Target: CesD/SycD/LcrH family type III secretion system chaperone from Comamonadaceae, possibly a single domain of the protein.

Target sequence: MTQAATSRTQSVAGNDFAQAYFSGVGQLEASRRFTAEQLEVIYAMGYADMNQRKWDSALRIFSFLALYGATRRHYLAGLATCLQMLGRWDEAIDIWSLILTLFDDSLEPMLQIVYCYLSAGRRELAVTRLQQLDQALGAQDALKLRVTALLEQLETAGK

Starting minibinder sequence: SESEFARMLKDEVEKLKEQGAMDISGLSNDEIIELFKNADEEDKQRIILGVLVKLRIILAKFFQ

Folding the sequences together gives this model.
Amino acid sequence: MTQAATSRTQSVAGNDFAQAYFSGVGQLEASRRFTAEQLEVIYAMGYADMNQRKWDSALRIFSFLALYGATRRHYLAGLATCLQMLGRWDEAIDIWSLILTLFDDSLEPMLQIVYCYLSAGRRELAVTRLQQLDQALGAQDALKLRVTALLEQLETAGK
Amino acid sequence: SESEFARMLKDEVEKLKEQGAMDISGLSNDEIIELFKNADEEDKQRIILGVLVKLRIILAKFFQ
């Protein structure tokens, strides 16, 4: 039993959309071409490219991982990050939104969506989404301080 | 190669459409979720195939 397999099982059990998505991915011929071990080696290459800020190369690797191993959060997160760093903000938002839907144990992808809106010059959408995130977070959530600070920053700068 | 990868993605999109992928172009992610909640089992599957098509279109743009 691997840590990744355990995490995926827990996430899928909490969401009907996620269960349907993972079933659909499992029926694709592409999803059977490579072993989990092979995909993790490729992931290490993509992660190394990200650390070197080789966003185009990293995007190619994470696109491959999203197709062939689309059920893992860190593959999708790598894809979304690369898109975001390349200025493809609408596409990054689509992937972060998918992550948020598939994995209901963290609201971190919503904060990334806020960053995408800000980078795209969509300040009003960013503030709206950030206020929604603030309302959804419990007072003890690790994200709460970051969200509160960003709201204060945006409200002050918007004047 | 990158051109072979892009061709593979296009082939997969066509296969998914032949399998009944729903056209969800123009729908926001929130609208897709709401559509999914209200769908019967057959349409739930068609919606998911549509999401897989959308993902492949995003990926294919990089390799053109």
């Amino acid at each position: 039993m691997t840590q990744a397999a355990t995490s995926r099982t827990q996430s899928v059990a909490g969401n009907d959309f996620a269960q349907a998505y993972f079933s659909g991915v499992g029926q694709l011929e592409a999803s059977r071409r490579f072993t989990a071990e092979q995909l993790e080696v490729i992931y290490a290459m993509g992660y190394a490219d990200m650390n070197q800020r080789k966003w185009d190369s990293a995007l190619r690797i994470f696109s491959f991982l999203a197709l062939y191993g689309a059920t893992r959060r860190h593959y999708l997160a790598g894809l979304a990050t690369c898109l975001q760093m390349l200025g493809r903000w609408d596409e990054a938002i689509d992937i972060w939104s998918l992550i948020l839907t598939l994995f209901d144990d963290s609201l971190e992808p919503m904060l990334q969506i806020v960053y995408c809106y800000l980078s795209a010059g969509r300040r009003e959408l960013a503030v709206t989404r950030l206020q929604q995130l603030d309302q959804a977070l419990g007072a003890q959530d690790a994200l709460k301080l970051r969200v509160t600070a960003l709201l204060e920053q945006l409200e002050t700068a918007g004047k | 190669s990158e051109s072979e990868f892009a061709r593979m993605l296009k082939d997969e999109v066509e296969k998914l459409k032949e399998q009944g992928a729903m056209d969800i172009s123009g729908l926001s992610n929130d609208e897709i979720i709401e559509l999914f909640k209200n769908a019967d089992e057959e349409d739930k599957q068609r919606i998911i195939l549509g999401v897989l098509v959308k993902l492949r279109i995003i990926l294919a743009k990089f390799f053109q």

Nothing here was measured; all structures and binding effects were predicted by computation.

## Step 1: positions 36 and 63

Our calculations indicated that swapping F to I at position 36 and F to W at position 63 strongly disfavored complex formation. In the starting design, which served as the first template, binder F36 in helix 2 lay against target D16, F17 and A20, and F63 near the C terminus rested on target R60. The variant could not be placed reliably, so neither swap could be singled out.

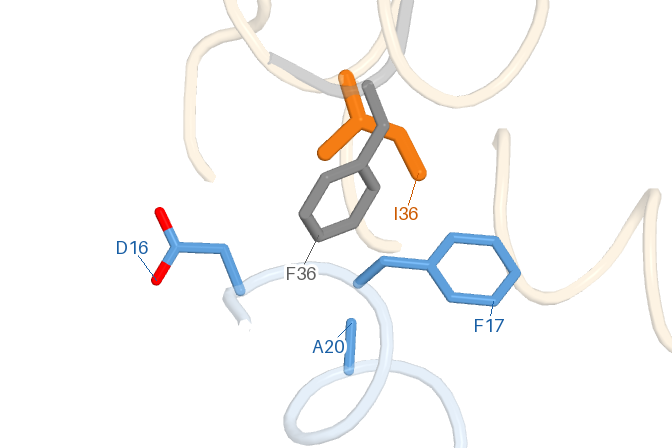
F to I at binder position 36 near target D16, F17 and A20, with the old side chain gray, the new one orange and target residues blue. Only one of the repeated predictions is pictured each time, with dashes for its possible hydrogen bonds; the text counts only contacts that most of the models share.

## Step 2: positions 44 and 58

When K to H at position 44 and I to Y at position 58 were modeled, the complex was greatly destabilized. Both sat in helix 3. Histidine, shorter and mostly uncharged, gave up the salt bridge K44 had made with target D16. Y58 kept contact with target E91 and added a hydrogen bond to it, but binder N29 and K54 lost their polar links to target D94, suggesting that the larger ring disturbed its surroundings.

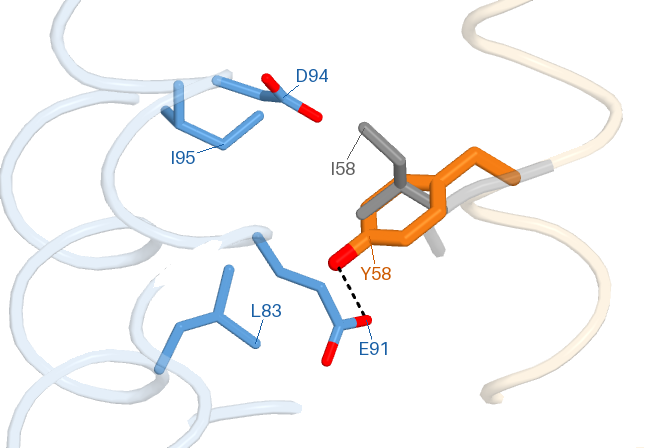
I to Y at binder position 58, with target L83, E91, D94 and I95.

## Step 3: position 9

For the variant with L to E at position 9, predicted binding deteriorated. This helix 1 residue touched target L67 before and after, so the likely cost was placing a charge against a hydrophobic side chain. The salt bridge from binder D30 to target R129 also disappeared.

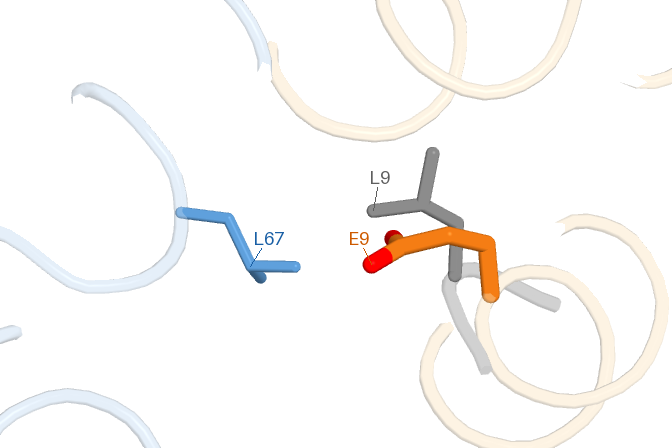
L to E at binder position 9, beside target L67.

## Step 4: position 12

Think of E to D at position 12 as a predicted upgrade to binding. E12, in helix 1, had no lasting contact with the target, and the shorter D12 only grazed target L67. Elsewhere, binder L59 reached target L67, N29 moved its hydrogen bonding from target D94 and S97 to T101, and D30 lost its bridge to target R129. These mixed changes did not clearly explain the gain. The variant became the template.

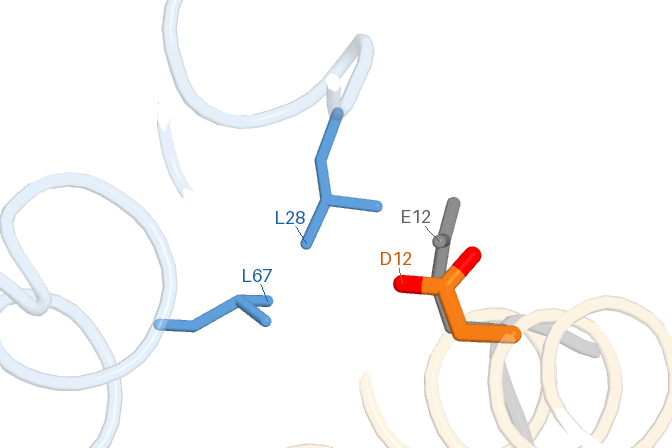
E to D at binder position 12, with target L28 and L67.

## Step 5: position 55

Our calculations indicated that L to Y at position 55 disfavored complex formation. From helix 3, leucine had lightly brushed target Y21, A66, A70, L79 and I95. Tyrosine pressed against target I95 and L98 and hydrogen-bonded to the D94 backbone, while binder L59 lost touch with target L79. The ring may have gained its contacts at the expense of its neighbors' fit.

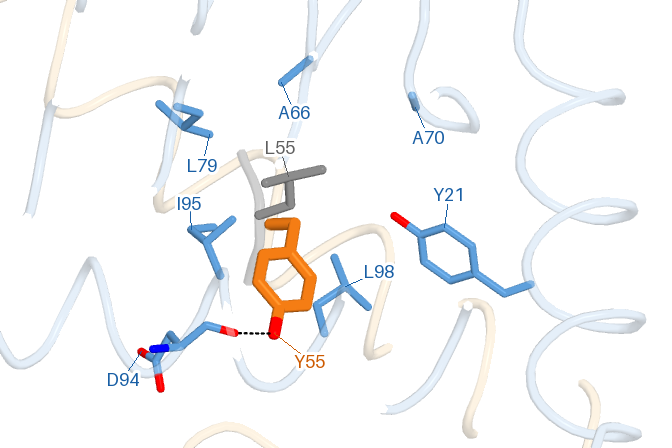
L to Y at binder position 55, among target Y21, A66, A70, L79, D94, I95 and L98.

## Step 6: position 62

When F to Y at position 62 was modeled, the stability of the complex was essentially unaffected. At the end of helix 3, phenylalanine had met target L59, L83 and R88, whereas tyrosine kept only target L59. The site seemed to tolerate a hydroxyl on the ring without rewarding it, and the template kept F62.

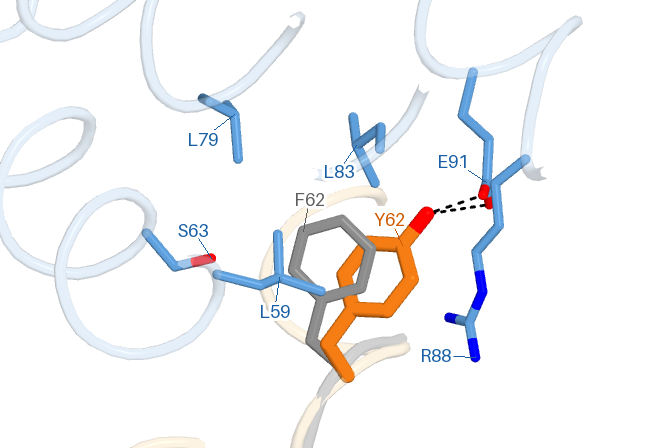
F to Y at binder position 62, with target L59, S63, L79, L83, R88 and E91.

## Step 7: positions 54 and 58

For the variant with K to Y at position 54 and I to R at position 58, predicted binding deteriorated sharply. Y54 abandoned the lysine's salt bridge to target D94 and found no stable partner. R58 bridged to both target E91 and D94, but binder K61 ended up near the like charge of target R88, and F5 lost target L67. Pairing with the acidic patch was apparently not enough to offset these changes.

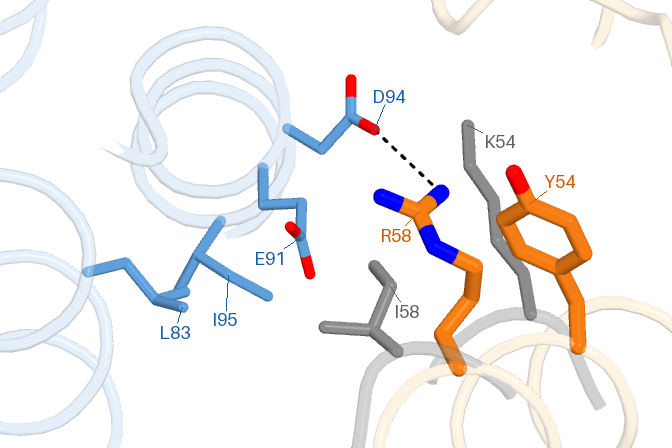
K to Y at binder position 54 and I to R at position 58, with target L83, E91, D94 and I95.

## Step 8: positions 29 and 58

Think of N to T at position 29 with I to L at position 58 as an upgrade to modeled binding. In helix 2, threonine stayed against target S97 and traded the asparagine's hydrogen bond to target T101 for one to the D94 backbone. L58 retained target E91 and also reached I95, a suitable partner for an aliphatic side chain. The bridge from binder D30 to target R129 returned. Either swap could have driven the gain, and both joined D12 in the template.

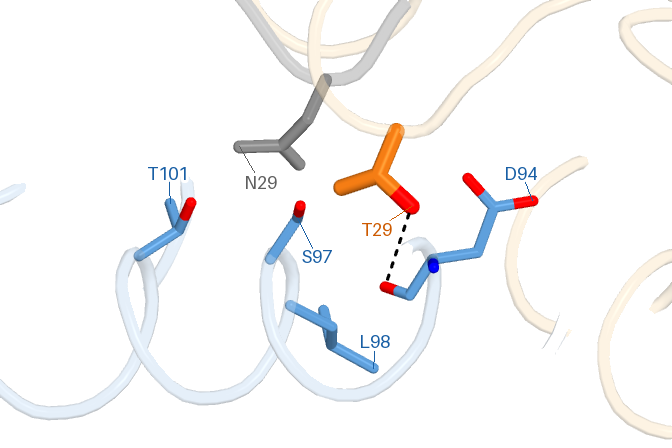
N to T at binder position 29, with target D94, S97, L98 and T101.

## Step 9: positions 29 and 48

Our calculations indicated that T to D at position 29 with I to F at position 48 heavily disfavored complex formation. No dependable binding arrangement emerged. T29 had bonded to the backbone of target D94, where aspartate might be repelled by the nearby acid. I48, in helix 3, had nestled against target F17, A20 and Y21, where a ring might not fit.

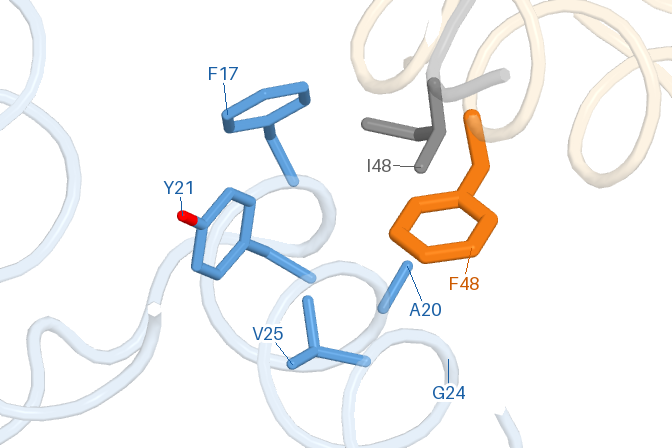
I to F at binder position 48, with target F17, A20, Y21, G24 and V25.

## Step 10: positions 8 and 54

When M to L at position 8 and K to F at position 54 were modeled, the complex was destabilized. L8, in helix 1, preserved the methionine's contact with target Y68 and added A30. F54 lay against target D94 but could not replace the lysine's salt bridge. That loss seemed the likelier cause, though it was not tested alone.

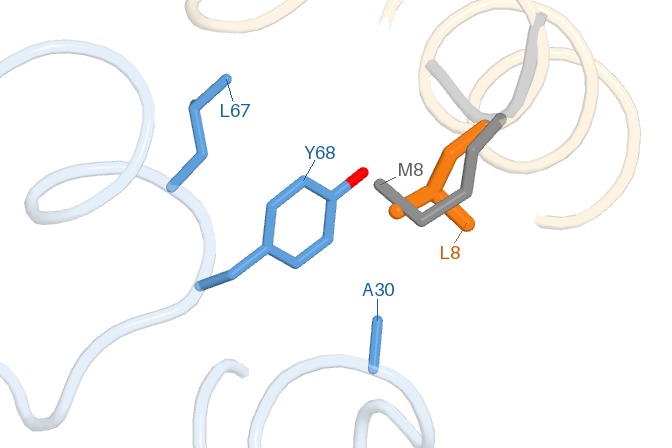
M to L at binder position 8, with target A30, L67 and Y68.

## Step 11: positions 2 and 62

For the variant with E to L at position 2 and F to M at position 62, binding was expected to weaken. E2, at the start of helix 1, had formed a salt bridge with target R60, which leucine merely skimmed. M62 held target L59 and L83 but exchanged R88 for S63. Losing the charge pair, the aromatic ring or both could have been responsible.

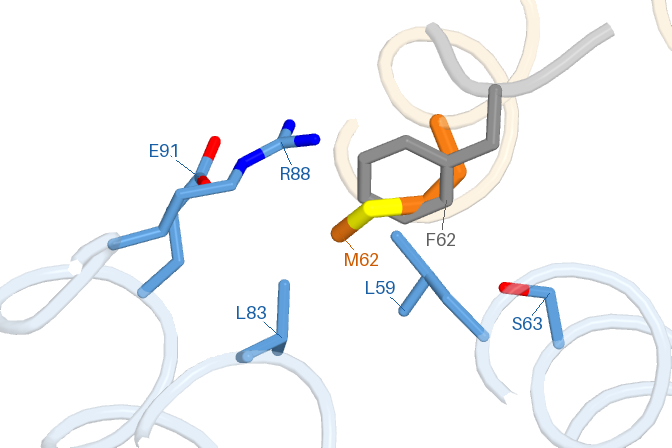
F to M at binder position 62, with target L59, S63, L83, R88 and E91.

## Step 12: positions 5 and 48

Think of F to Y at position 5 with I to F at position 48 as a major predicted downgrade to binding. Binder F5, in helix 1, had sat against target F64 and L67, a nonpolar spot for a hydroxyl. As in step 9, the binder had no credible placement. F48 was common to both variants, casting suspicion on extra bulk beside target F17, A20 and Y21 without proving it the cause.

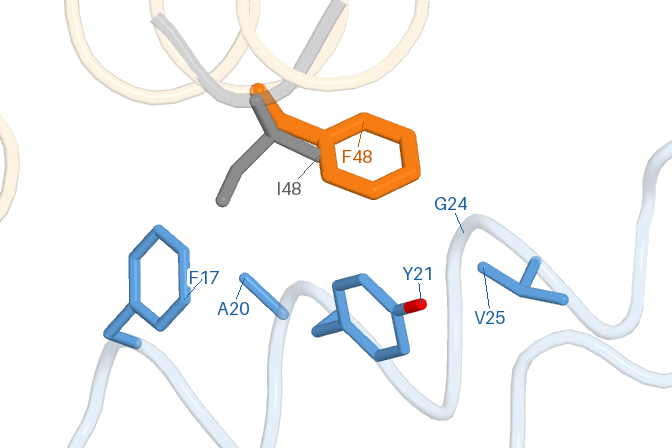
I to F at binder position 48, shown against target F17, A20, Y21, G24 and V25.

## Step 13: positions 48 and 59

Our calculations indicated that I to M at position 48 with L to Q at position 59 strongly disfavored complex formation. The binder shifted, and M48 met target R8, T9, V12, F22 and L102 in place of F17, A20 and Y21. Binder L59, in helix 3, had fitted against target S63, L67 and L79, whereas glutamine only hydrogen-bonded to S63. Altering both hydrophobic anchors probably unseated the helix.

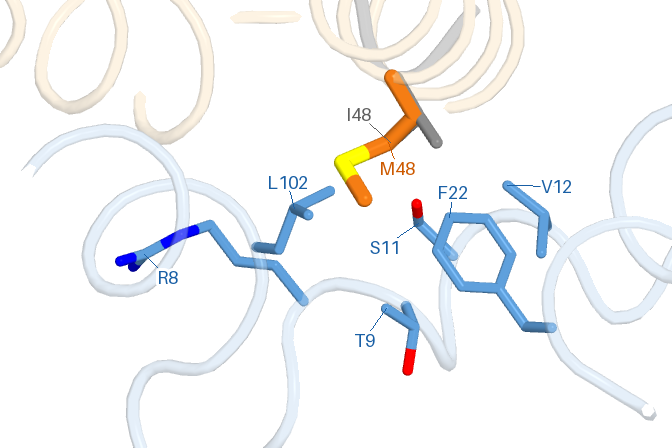
I to M at binder position 48, with the old binder overlaid on the new pose near target R8, T9, S11, V12, F22 and L102.

## Step 14: positions 33 and 36

When I to V at position 33 and F to M at position 36 were modeled, the complex was severely destabilized. Both helix 2 residues still touched target F17, but the shorter V33 no longer reached target T101, and M36 lost target A20. Binder K44 regained a bridge to target D16, which apparently could not compensate for the thinner hydrophobic cover.

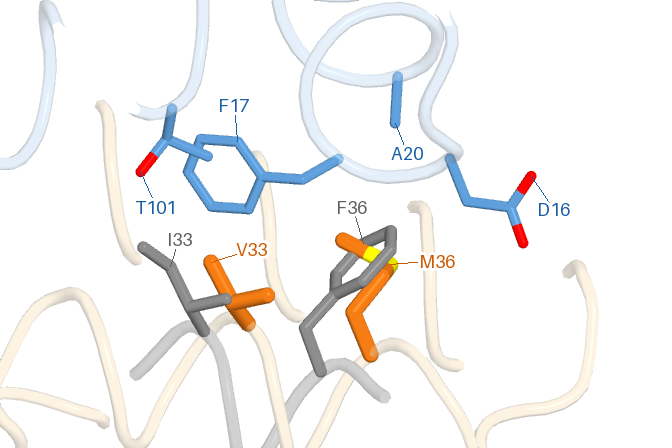
I to V at binder position 33 and F to M at position 36, with target D16, F17, A20 and T101.

## Step 15: position 52

For the variant with L to E at position 52, binding probably deteriorated, according to the predictions. This helix 3 position stayed against target L28, while binder L59 lost target L67. As in step 3, a carboxylate seemed a poor substitute for leucine opposite another leucine.

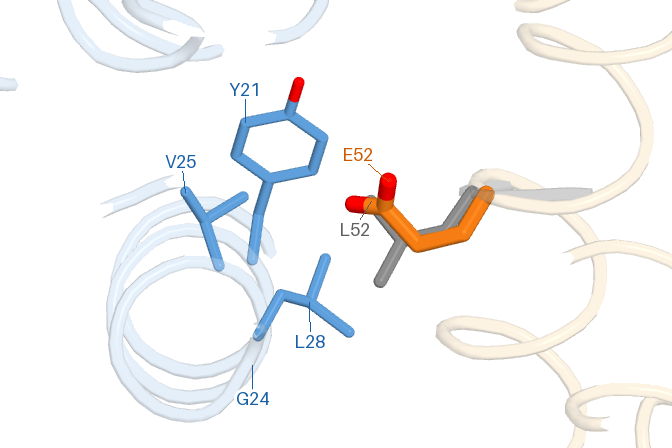
L to E at binder position 52, with target Y21, G24, V25 and L28.

## Step 16: positions 2 and 55

Think of E to Y at position 2 with L to A at position 55 as a steep downgrade to computed binding. Y2 forfeited the bridge to target R60, and A55 lost the leucine's light contacts with target Y21, A66 and I95. Binder L58 also came away from target E91 and I95, and L59 from target L79. L55 may therefore have supported its neighbors, although the swaps were not separated.

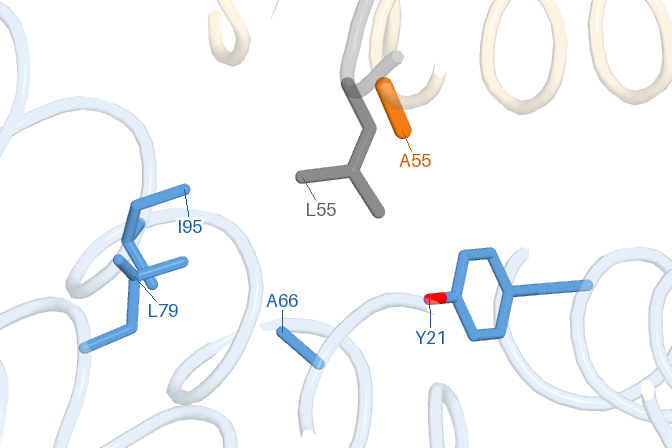
L to A at binder position 55, with target Y21, A66, L79 and I95.

## What the target wanted

The best design was the template from step 8, carrying E to D at position 12, N to T at position 29 and I to L at position 58. Its interface was modeled with confidence, and its predicted binding was far better than that of the starting design.

Final sequence: SESEFARMLKDDVEKLKEQGAMDISGLSTDEIIELFKNADEEDKQRIILGVLVKLRILLAKFFQ

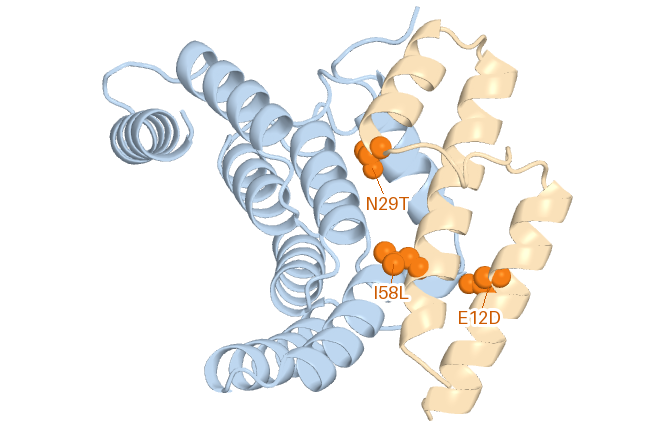
The whole final complex, with the target pale blue, the binder pale orange and side chains that differ from the start as orange spheres.

The predictions favored closely fitting hydrophobic side chains across the binder's helices. I33, F36, I48 and V51 covered the patch around target F17, A20 and Y21. F5, M8, L9 and L59 gathered around target L67 and Y68, while L52 met target L28. Leucine suited positions 55 and 58 near target I95, and position 62 accepted either F or Y.

Around these, the favored design paired binder E2 with target R60, D30 with target R129, K54 with target D94 and K61 with target E91. It also had a small hydrogen-bonding residue at position 29 and aspartate rather than glutamate at position 12.

The predictions argued against glutamate at positions 9 and 52 and tyrosine at position 55. Less certainly, because the swaps came in pairs, they discouraged removing the charges at 2 and 54, replacing I48, shrinking 33, 36 or 55, and putting long or polar side chains at 58 or 59. New hydrogen bonds and salt bridges did not by themselves ensure better predicted binding.